Target, an NTF2 domain-containing protein: MEEQVEMVGRAFVDHYYHLFDNDRAALSSLYQPTSILTFEGQKIVGVDDISSKLHQLPFDQSKHLISTIDSQPSSSSGGIMVFVSGSLQLPGEEHQLRFSQMFHLIPTPQGSFFVQNDIFRFNYG

Starting nanobody, numbered sequentially along its chain: QVQLVESGGGLVQAGGSLRLSCAASGRIDSLDSMGWFRQAPGKEREFVAVVLGFSGSTDYAHSVKGRFTISRDNAKNTVYLQMNSLKPEDTAVYYCAVVLFSRREGFPLYWGQGTQVTVSS

Backbone model:
Amino acid sequence: MEEQVEMVGRAFVDHYYHLFDNDRAALSSLYQPTSILTFEGQKIVGVDDISSKLHQLPFDQSKHLISTIDSQPSSSSGGIMVFVSGSLQLPGEEHQLRFSQMFHLIPTPQGSFFVQNDIFRFNYG
Amino acid sequence: QVQLVESGGGLVQAGGSLRLSCAASGRIDSLDSMGWFRQAPGKEREFVAVVLGFSGSTDYAHSVKGRFTISRDNAKNTVYLQMNSLKPEDTAVYYCAVVLFSRREGFPLYWGQGTQVTVSS
Repeated sequence: MEEQVEMVGRAFVDHYYHLFDNDRAALSSLYQPTSILTFEGQKIVGVDDISSKLHQLPFDQSKHLISTIDSQPSSSSGGIMVFVSGSLQLPGEEHQLRFSQMFHLIPTPQGSFFVQNDIFRFNYG
Repeated sequence: QVQLVESGGGLVQAGGSLRLSCAASGRIDSLDSMGWFRQAPGKEREFVAVVLGFSGSTDYAHSVKGRFTISRDNAKNTVYLQMNSLKPEDTAVYYCAVVLFSRREGFPLYWGQGTQVTVSS
């Protein structure tokens, strides 16, 4: 269980930020009606509202540069906690914005994973 | 649905090399991530290596870093594990795995049936 967590966490992060940077509208397929996004303290629930929030972010042509990925099993039922740190690079900006993001991936009975919880913070200082 | 078939296992002397292959069939593409795990007798299955679908980046378990190399051939939907400088502690059943991304189904993890690698001293 712990061993598959490493691969799933790495694979998810690779896919998630590729979509974010290149096809943000497609991120909606990773969430479900019970999903919660907290973005800089703003809590948003459900696929449509999360998708709208992500689309409205001023991150056009952004590039996420991932520094660390940590993955842990969240329970014996197969949930996975994924913690990411990295930098967000925007066109025309000299300085990269440091960020942290936590995902909680939950399995379905069919063996797929979805993002149940998503918490994003810029790391100022 | 995806089926994974491993091959290339066998008996080898310590210090030797083997190359494992895993052919994937079904709905799989270059954006899916593929990897290898192993399970020695009496131990839990452990991560060995992964090659990420989009970035192509690779990662390895600490115990195999520098000795094992993962690669993939997208035209054949096949992932390989080149194992060099083999040690008796590398003896295990090696399993192929894939994380399949689908916009309609979330992202499942699939496993192969495994291939035995035995390293004699």

All structures and outcomes here were computed, and none was measured in an experiment.

## Variant 1: F54L and S57T

With F54L and S57T in CDR2, the nanobody likely ranked below the starting design in predicted binding. L54 still lay against target H18 but lacked the backbone hydrogen bond that F54 had made to target D14. Binder S55 lost its backbone bond to D14 too, and binder R103 left target D23 and A26. Position 57 made no lasting contact in either form, so the loosened hold on D14 was a plausible cause.

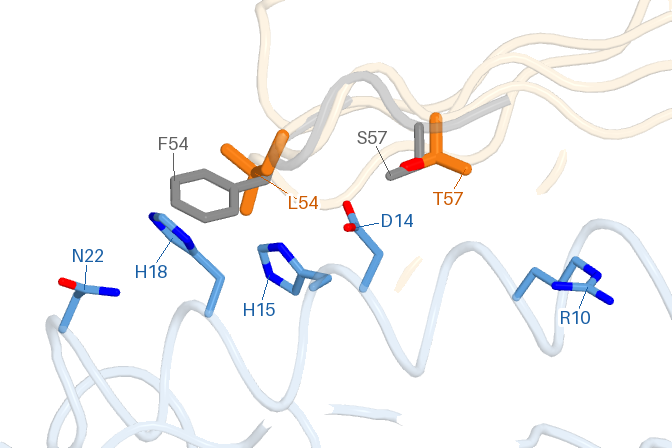
F54L and S57T, with old side chains in gray, new ones in orange and target residues, including D14, H15 and H18, in blue. In every panel, a dashed line is a polar contact in that particular model; only those that persist from model to model count as bonds in the text.

## Variant 2: S33K and L109G

In this binder, S33K with L109G sharply reduced predicted binding. In the incumbent, still the starting design, S33 of CDR1 sat against target A11 and L109 of CDR3 against target Q4. The variant could not be placed reliably on the target. Lysine may have been too long for the space over A11, and glycine offered Q4 no side chain, but the two effects were not separated.

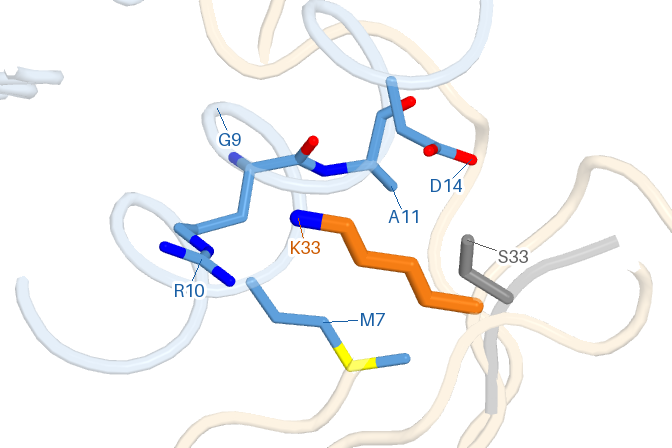
S33K superimposed on the earlier design's pose, near target M7, R10, A11 and D14.

## Variant 3: M34I and F101M

The computed verdict on the M34I and F101M variant was an impaired binder. Binder position 34 only grazed target M7 before and after. In CDR3, F101 had covered target A11, F12 and H15, whereas M101 kept only H15, and binder R103 also slipped off target A26. A flexible methionine seemed a poor substitute for a broad ring on this stretch of helix, although M34I may have contributed.

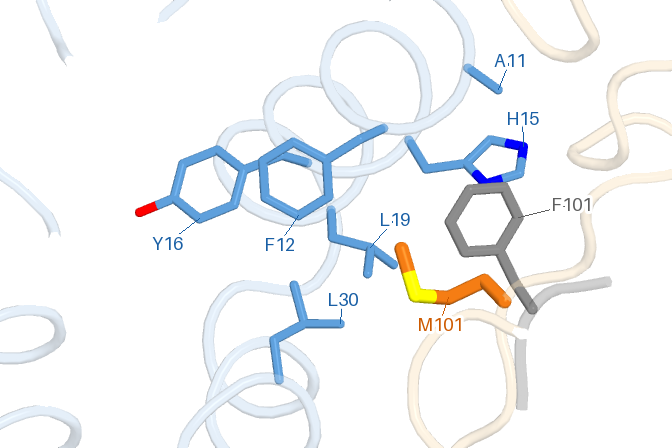
F101M beside target A11, F12, H15 and L30.

## Variant 4: L52Y and F107V

Per the model, L52Y with F107V probably impaired recognition of the target severely. Binder L52 had rested on target R10, A11 and D14, while binder F107 had occupied a hydrophobic patch formed by target F12, L30, L105 and F113. No dependable pose emerged for the variant. Valine may have underfilled the patch, tyrosine may have crowded the helix, or both.

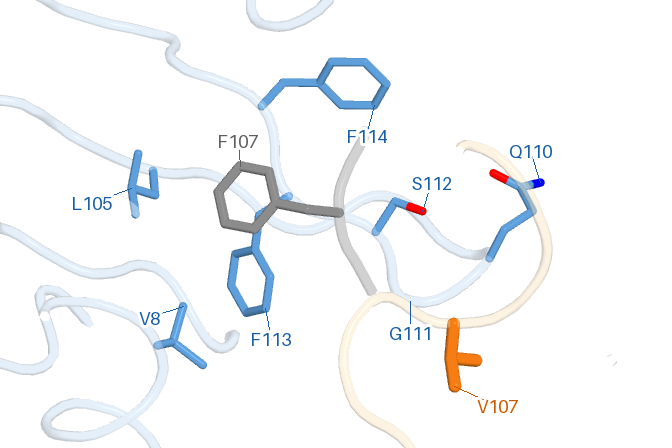
F107V overlaid on the earlier design's pose, with target V8, L105, S112 and F113.

## Variant 5: V50G and G106N

With V50G and G106N, the nanobody was predicted to rank far below the incumbent as a binder. Glycine at 50 gave up the valine's packing on target M7. Binder G106 had only brushed target S112 and F113, and N106 formed a backbone-to-backbone hydrogen bond with target G111 in a shifted pose. Binder P108 gained target F113, but binder R103 lost target D23 and A26, and binder E105 lost its backbone bond to S112. The new contacts apparently did not repay these losses.

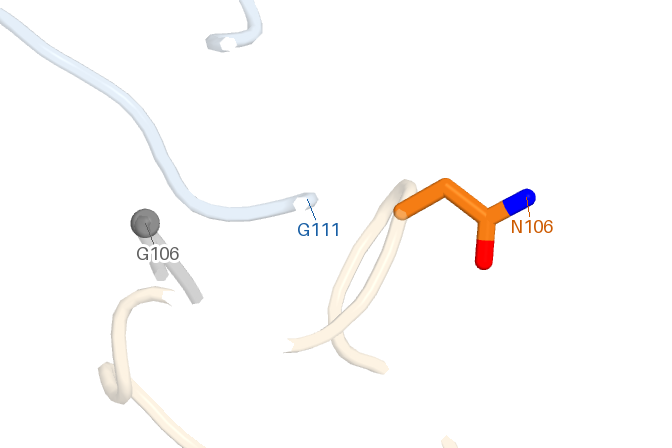
G106N and target G111, with the old binder superimposed on the new pose.

## Variant 6: F54N and F107I

F54N with F107I greatly reduced modelled binding. The pair removed the aromatic rings that had lain against target H18 and in the patch around target F12 and F113, and the resulting pose was too uncertain to read. Both variants with a β-branched residue at binder position 107 fared badly, which suggested that shape mattered there as well as hydrophobicity. Each, however, carried a second mutation.

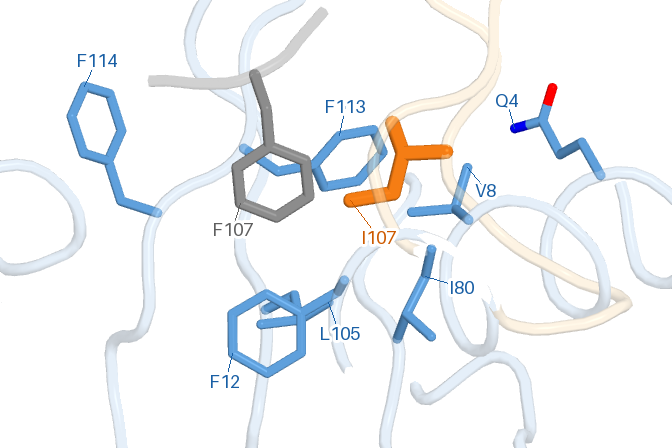
F107I placed on the earlier design's pose, among target V8, F12, L105 and F113.

## Variant 7: D59Y and V98M

For D59Y with V98M, the predicted verdict was an improved binder, and this variant became the incumbent. In CDR2, D59 had packed against target R10 and formed a salt bridge with it. Y59 kept the packing without the charge pair, and an aromatic face can suit arginine's long chain and flat guanidinium group. Binder position 98 hardly met target M7 as either residue. Tyrosine was thus the easier explanation, though an indirect effect of M98 remained possible.

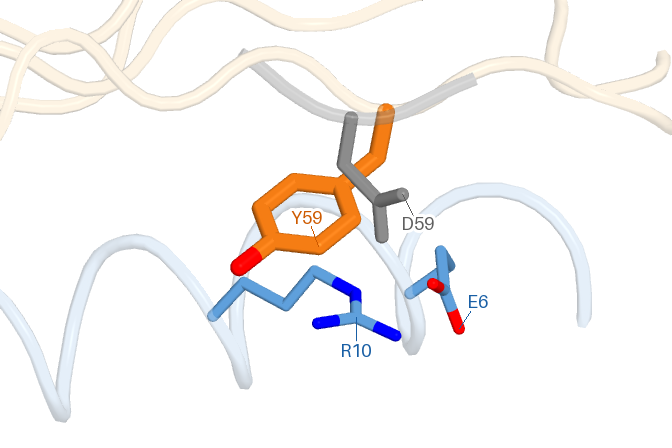
D59Y next to target E6 and R10.

## Variant 8: S55T and Y59D

According to the model, S55T with Y59D probably impaired recognition. T55 preserved the serine's hydrogen bonds to target D14. The restored aspartate at 59, however, scarcely reached target R10, and framework F47 of the binder lost target E6. Since M98 was still present, the result supported a role for Y59, without excluding a cost from threonine's extra methyl group.

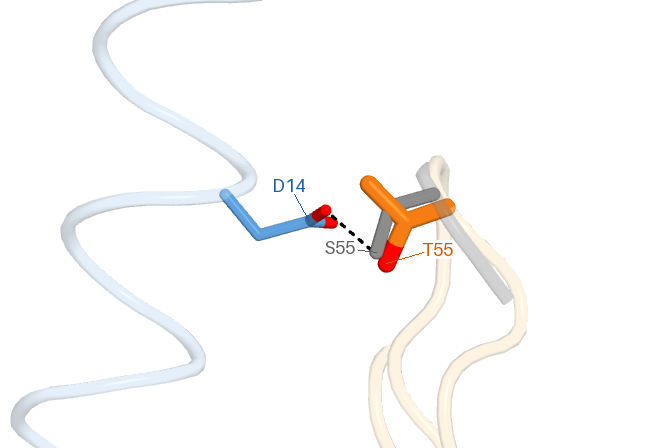
S55T beside target D14.

## Variant 9: F107M and P108A

With F107M and P108A, the nanobody likely ranked alongside the incumbent in predicted binding, and neither mutation was kept. In this incumbent, F107 contacted target A11, F12, H15 and F113. M107 retained F12 and F113, including the main-chain hydrogen bond with F113, but dropped a backbone bond to target S112. Binder position 108 stayed at the fringe of target G111 and S112. Unbranched methionine seemed able to reach the heart of the patch, at least in this pairing.

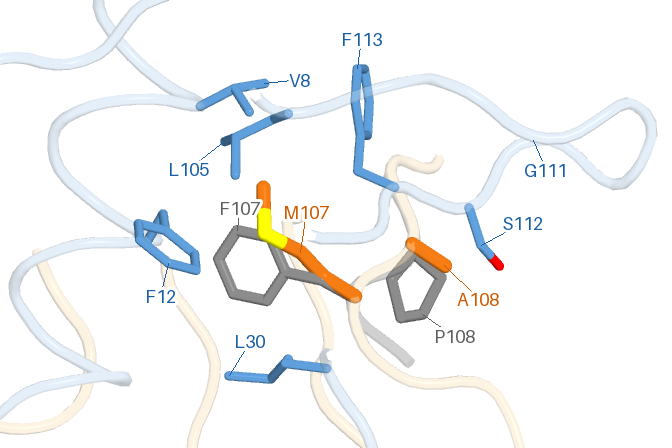
F107M and P108A with target F12, G111, S112 and F113.

## Variant 10: R103Q and G106S

In this binder, the CDR3 pair R103Q and G106S reduced expected binding. R103 had formed a salt bridge with target D23 and leaned on A26, whereas neutral Q103 merely skimmed target S29. Of the glycine's faint contacts with target S29, L30, S112 and F113, S106 kept only S112. Binder L109 gained target M7, while binder S33 lost target A11. The missing charge or the loss of glycine's backbone freedom could each have been responsible.

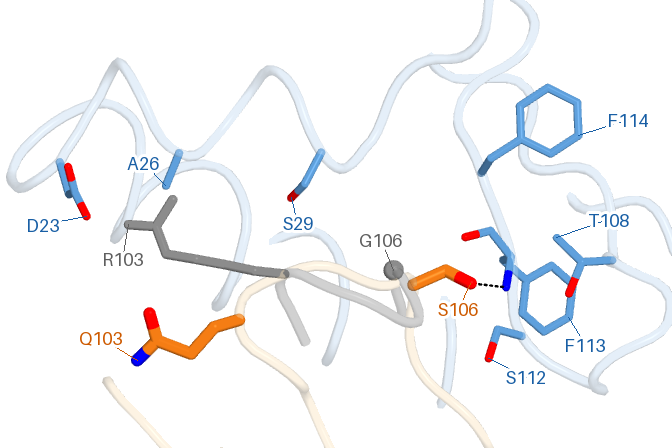
R103Q and G106S near target D23, A26, S29 and S112.

## Variant 11: F54R

The modelled verdict on F54R alone was an impaired binder. R54 kept the backbone bond to target D14 and the packing on D14 and H18, and it added a hydrogen bond to H18. It lost the phenylalanine's contact with target H15, and binder R103 came away from target A26. This single mutation suggested that a ring spanning both target histidines was worth more than an added polar bond.

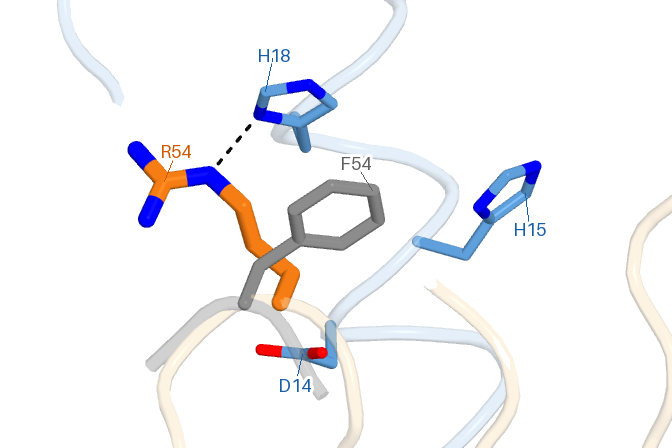
F54R with target D14, H15 and H18.

## Variant 12: L31G and F54H

Per the model, L31G with F54H probably enhanced recognition, and both mutations were carried forward. H54 preserved the backbone bond to target D14 and the packing on D14, H15 and H18, while adding a hydrogen bond to H15. Imidazole plausibly suited this polar surface by combining a flat ring with hydrogen-bonding nitrogens. Position 31 in CDR1 remained peripheral, though glycine could have helped through loop shape. The gain came even as binder R103 lost target D23 and A26 and binder E105 lost its bond to target S112, so those contacts appeared dispensable.

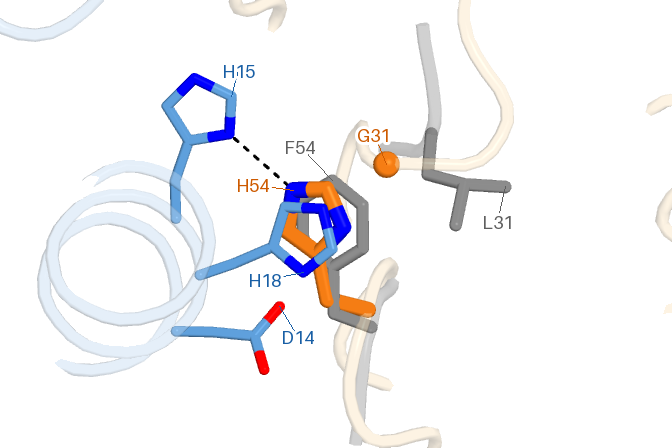
F54H and L31G near target D14, H15 and H18.

## Variant 13: S55G

With S55G, the nanobody was predicted to rank about level with the incumbent, which stayed in place. Binder S55 had hydrogen-bonded to target D14 through both backbone and side chain, and G55 made no persistent contact. The contacts did not explain why losing these bonds cost so little.

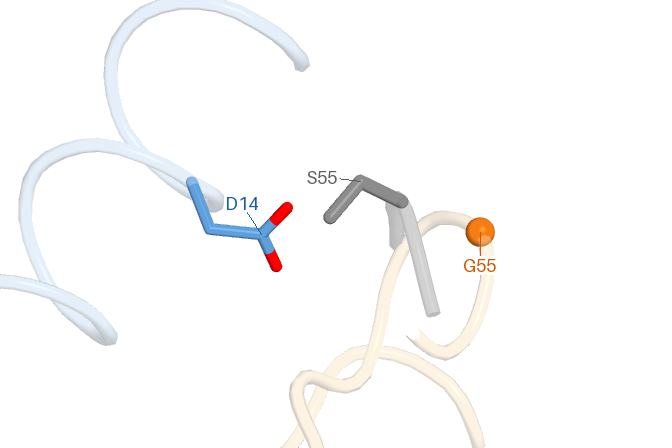
S55G next to target D14.

## Variant 14: S33D and F101N

S33D with F101N strongly reduced computed binding. D33 still touched target A11 but brought a negative charge close to target D14. N101 held only target H15, abandoning A11 and F12 as methionine had. Binder E105 regained its bond to target S112, but binder H54 and F107 lost their hydrogen bonds to target H15 and F113, respectively, and binder V99 left target V8. Charge repulsion and lost hydrophobic cover were both credible causes.

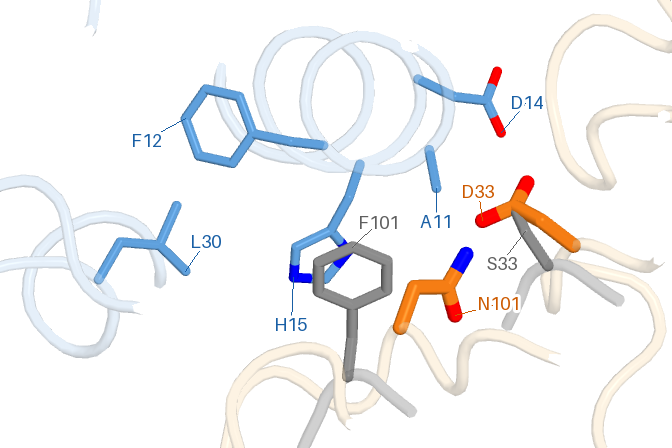
S33D and F101N with target A11, F12, D14 and H15.

## Variant 15: P108Y

For P108Y, the computed verdict was an improved binder, and the variant took over as incumbent. Proline had rested on target S112 alone, while tyrosine extended across both G111 and S112 in the target loop. Neighbouring binder F107 exchanged its contact with target L30 for one with V8. The gain belonged to this one mutation, although it could have arisen from broader cover of the loop, from the resettling of F107, or from both.

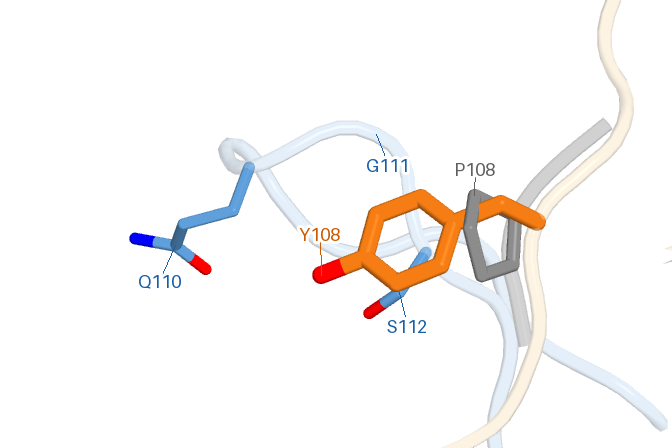
P108Y beside target Q110, G111 and S112.

## Variant 16: L52V

In the model, L52V probably left recognition of the target intact, and it was not adopted. Valine met target R10 and D14 just as leucine had, and binder G53 picked up a backbone hydrogen bond to D14. A shorter aliphatic side chain seemed sufficient here, while the extra bond brought no clear advantage.

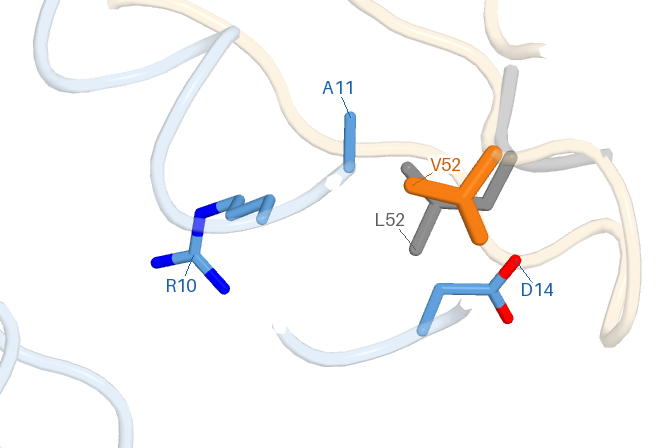
L52V with target R10, A11 and D14.

## Variant 17: H54V and F107M

With H54V and F107M, the nanobody likely ranked below the incumbent in predicted binding. V54 kept target D14 and H18 but lost both the packing and the hydrogen bond with H15. M107 kept target F12 and F113 but lost V8 and L105. Binder G106 also lost a main-chain bond to target S29, and new contacts from binder L52, F101 and R103 to target A11, L30 and D23, respectively, did not compensate. The earlier tolerance of methionine pointed toward H54V, although that was in a design with alanine at 108.

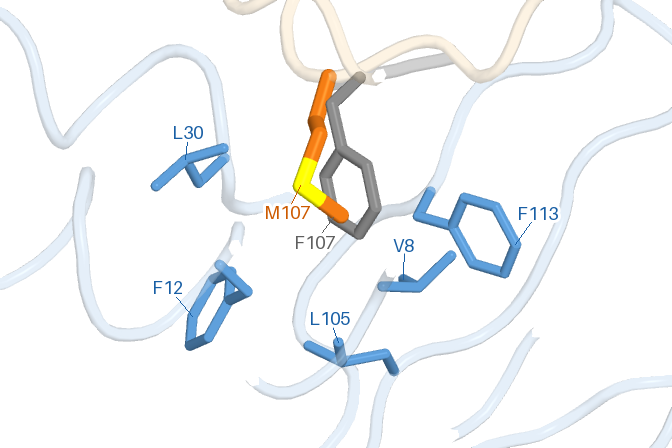
F107M among target V8, F12, L30, L105 and F113.

## The resulting design

The best design overall was variant 15: QVQLVESGGGLVQAGGSLRLSCAASGRIDSGDSMGWFRQAPGKEREFVAVVLGHSGSTYYAHSVKGRFTISRDNAKNTVYLQMNSLKPEDTAVYYCAMVLFSRREGFYLYWGQGTQVTVSS

It carried L31G, F54H, D59Y, V98M and P108Y, ranked far above the starting nanobody in predicted binding, and had a confidently modelled interface.

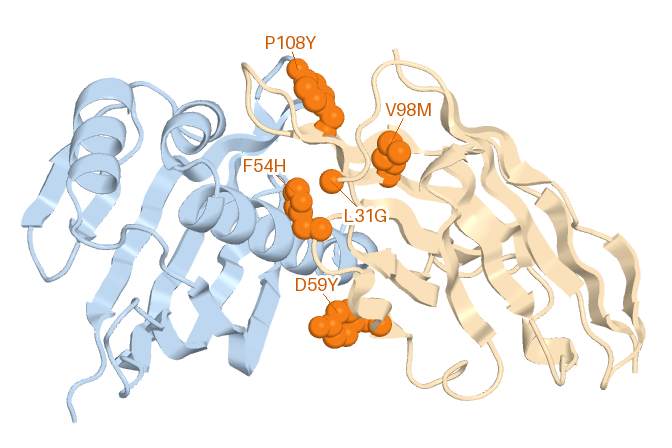
The whole final complex, with the target in pale blue, the binder in pale orange and side chains that differ from the start as orange spheres.

## What the predictions favored

The predictions favored broad hydrophobic cover of the target's N-terminal helix. Binder F37, F47, V50, A97 and V99 surrounded target M7, F101 covered target A11, F12 and H15, and F107 reached target V8, F12, L105 and F113. Of the residues around M7, only V50 was mutated. Phenylalanine remained the best-supported choice at 101 and 107, with methionine at 107 tolerated in one of two pairings.

Around that core, the model preferred rings: histidine at binder position 54 against target D14, H15 and H18, tyrosine at 59 against target R10, and tyrosine at 108 over target G111 and S112. Only the last was isolated as a gain. Binder position 52 accepted leucine or valine, and 55 accepted serine or glycine. Neither starting salt bridge survived in the best design.

The predictions argued against charged residues at binder position 33, non-aromatic residues at 54 and 101, β-branched residues at 107, trimming 50 or 109 to glycine, and replacing G106. Apart from F54R, these warnings rested on paired mutations. Overall, the favored designs kept their packing, and a new hydrogen bond did not rescue any variant that gave up packing on the helix.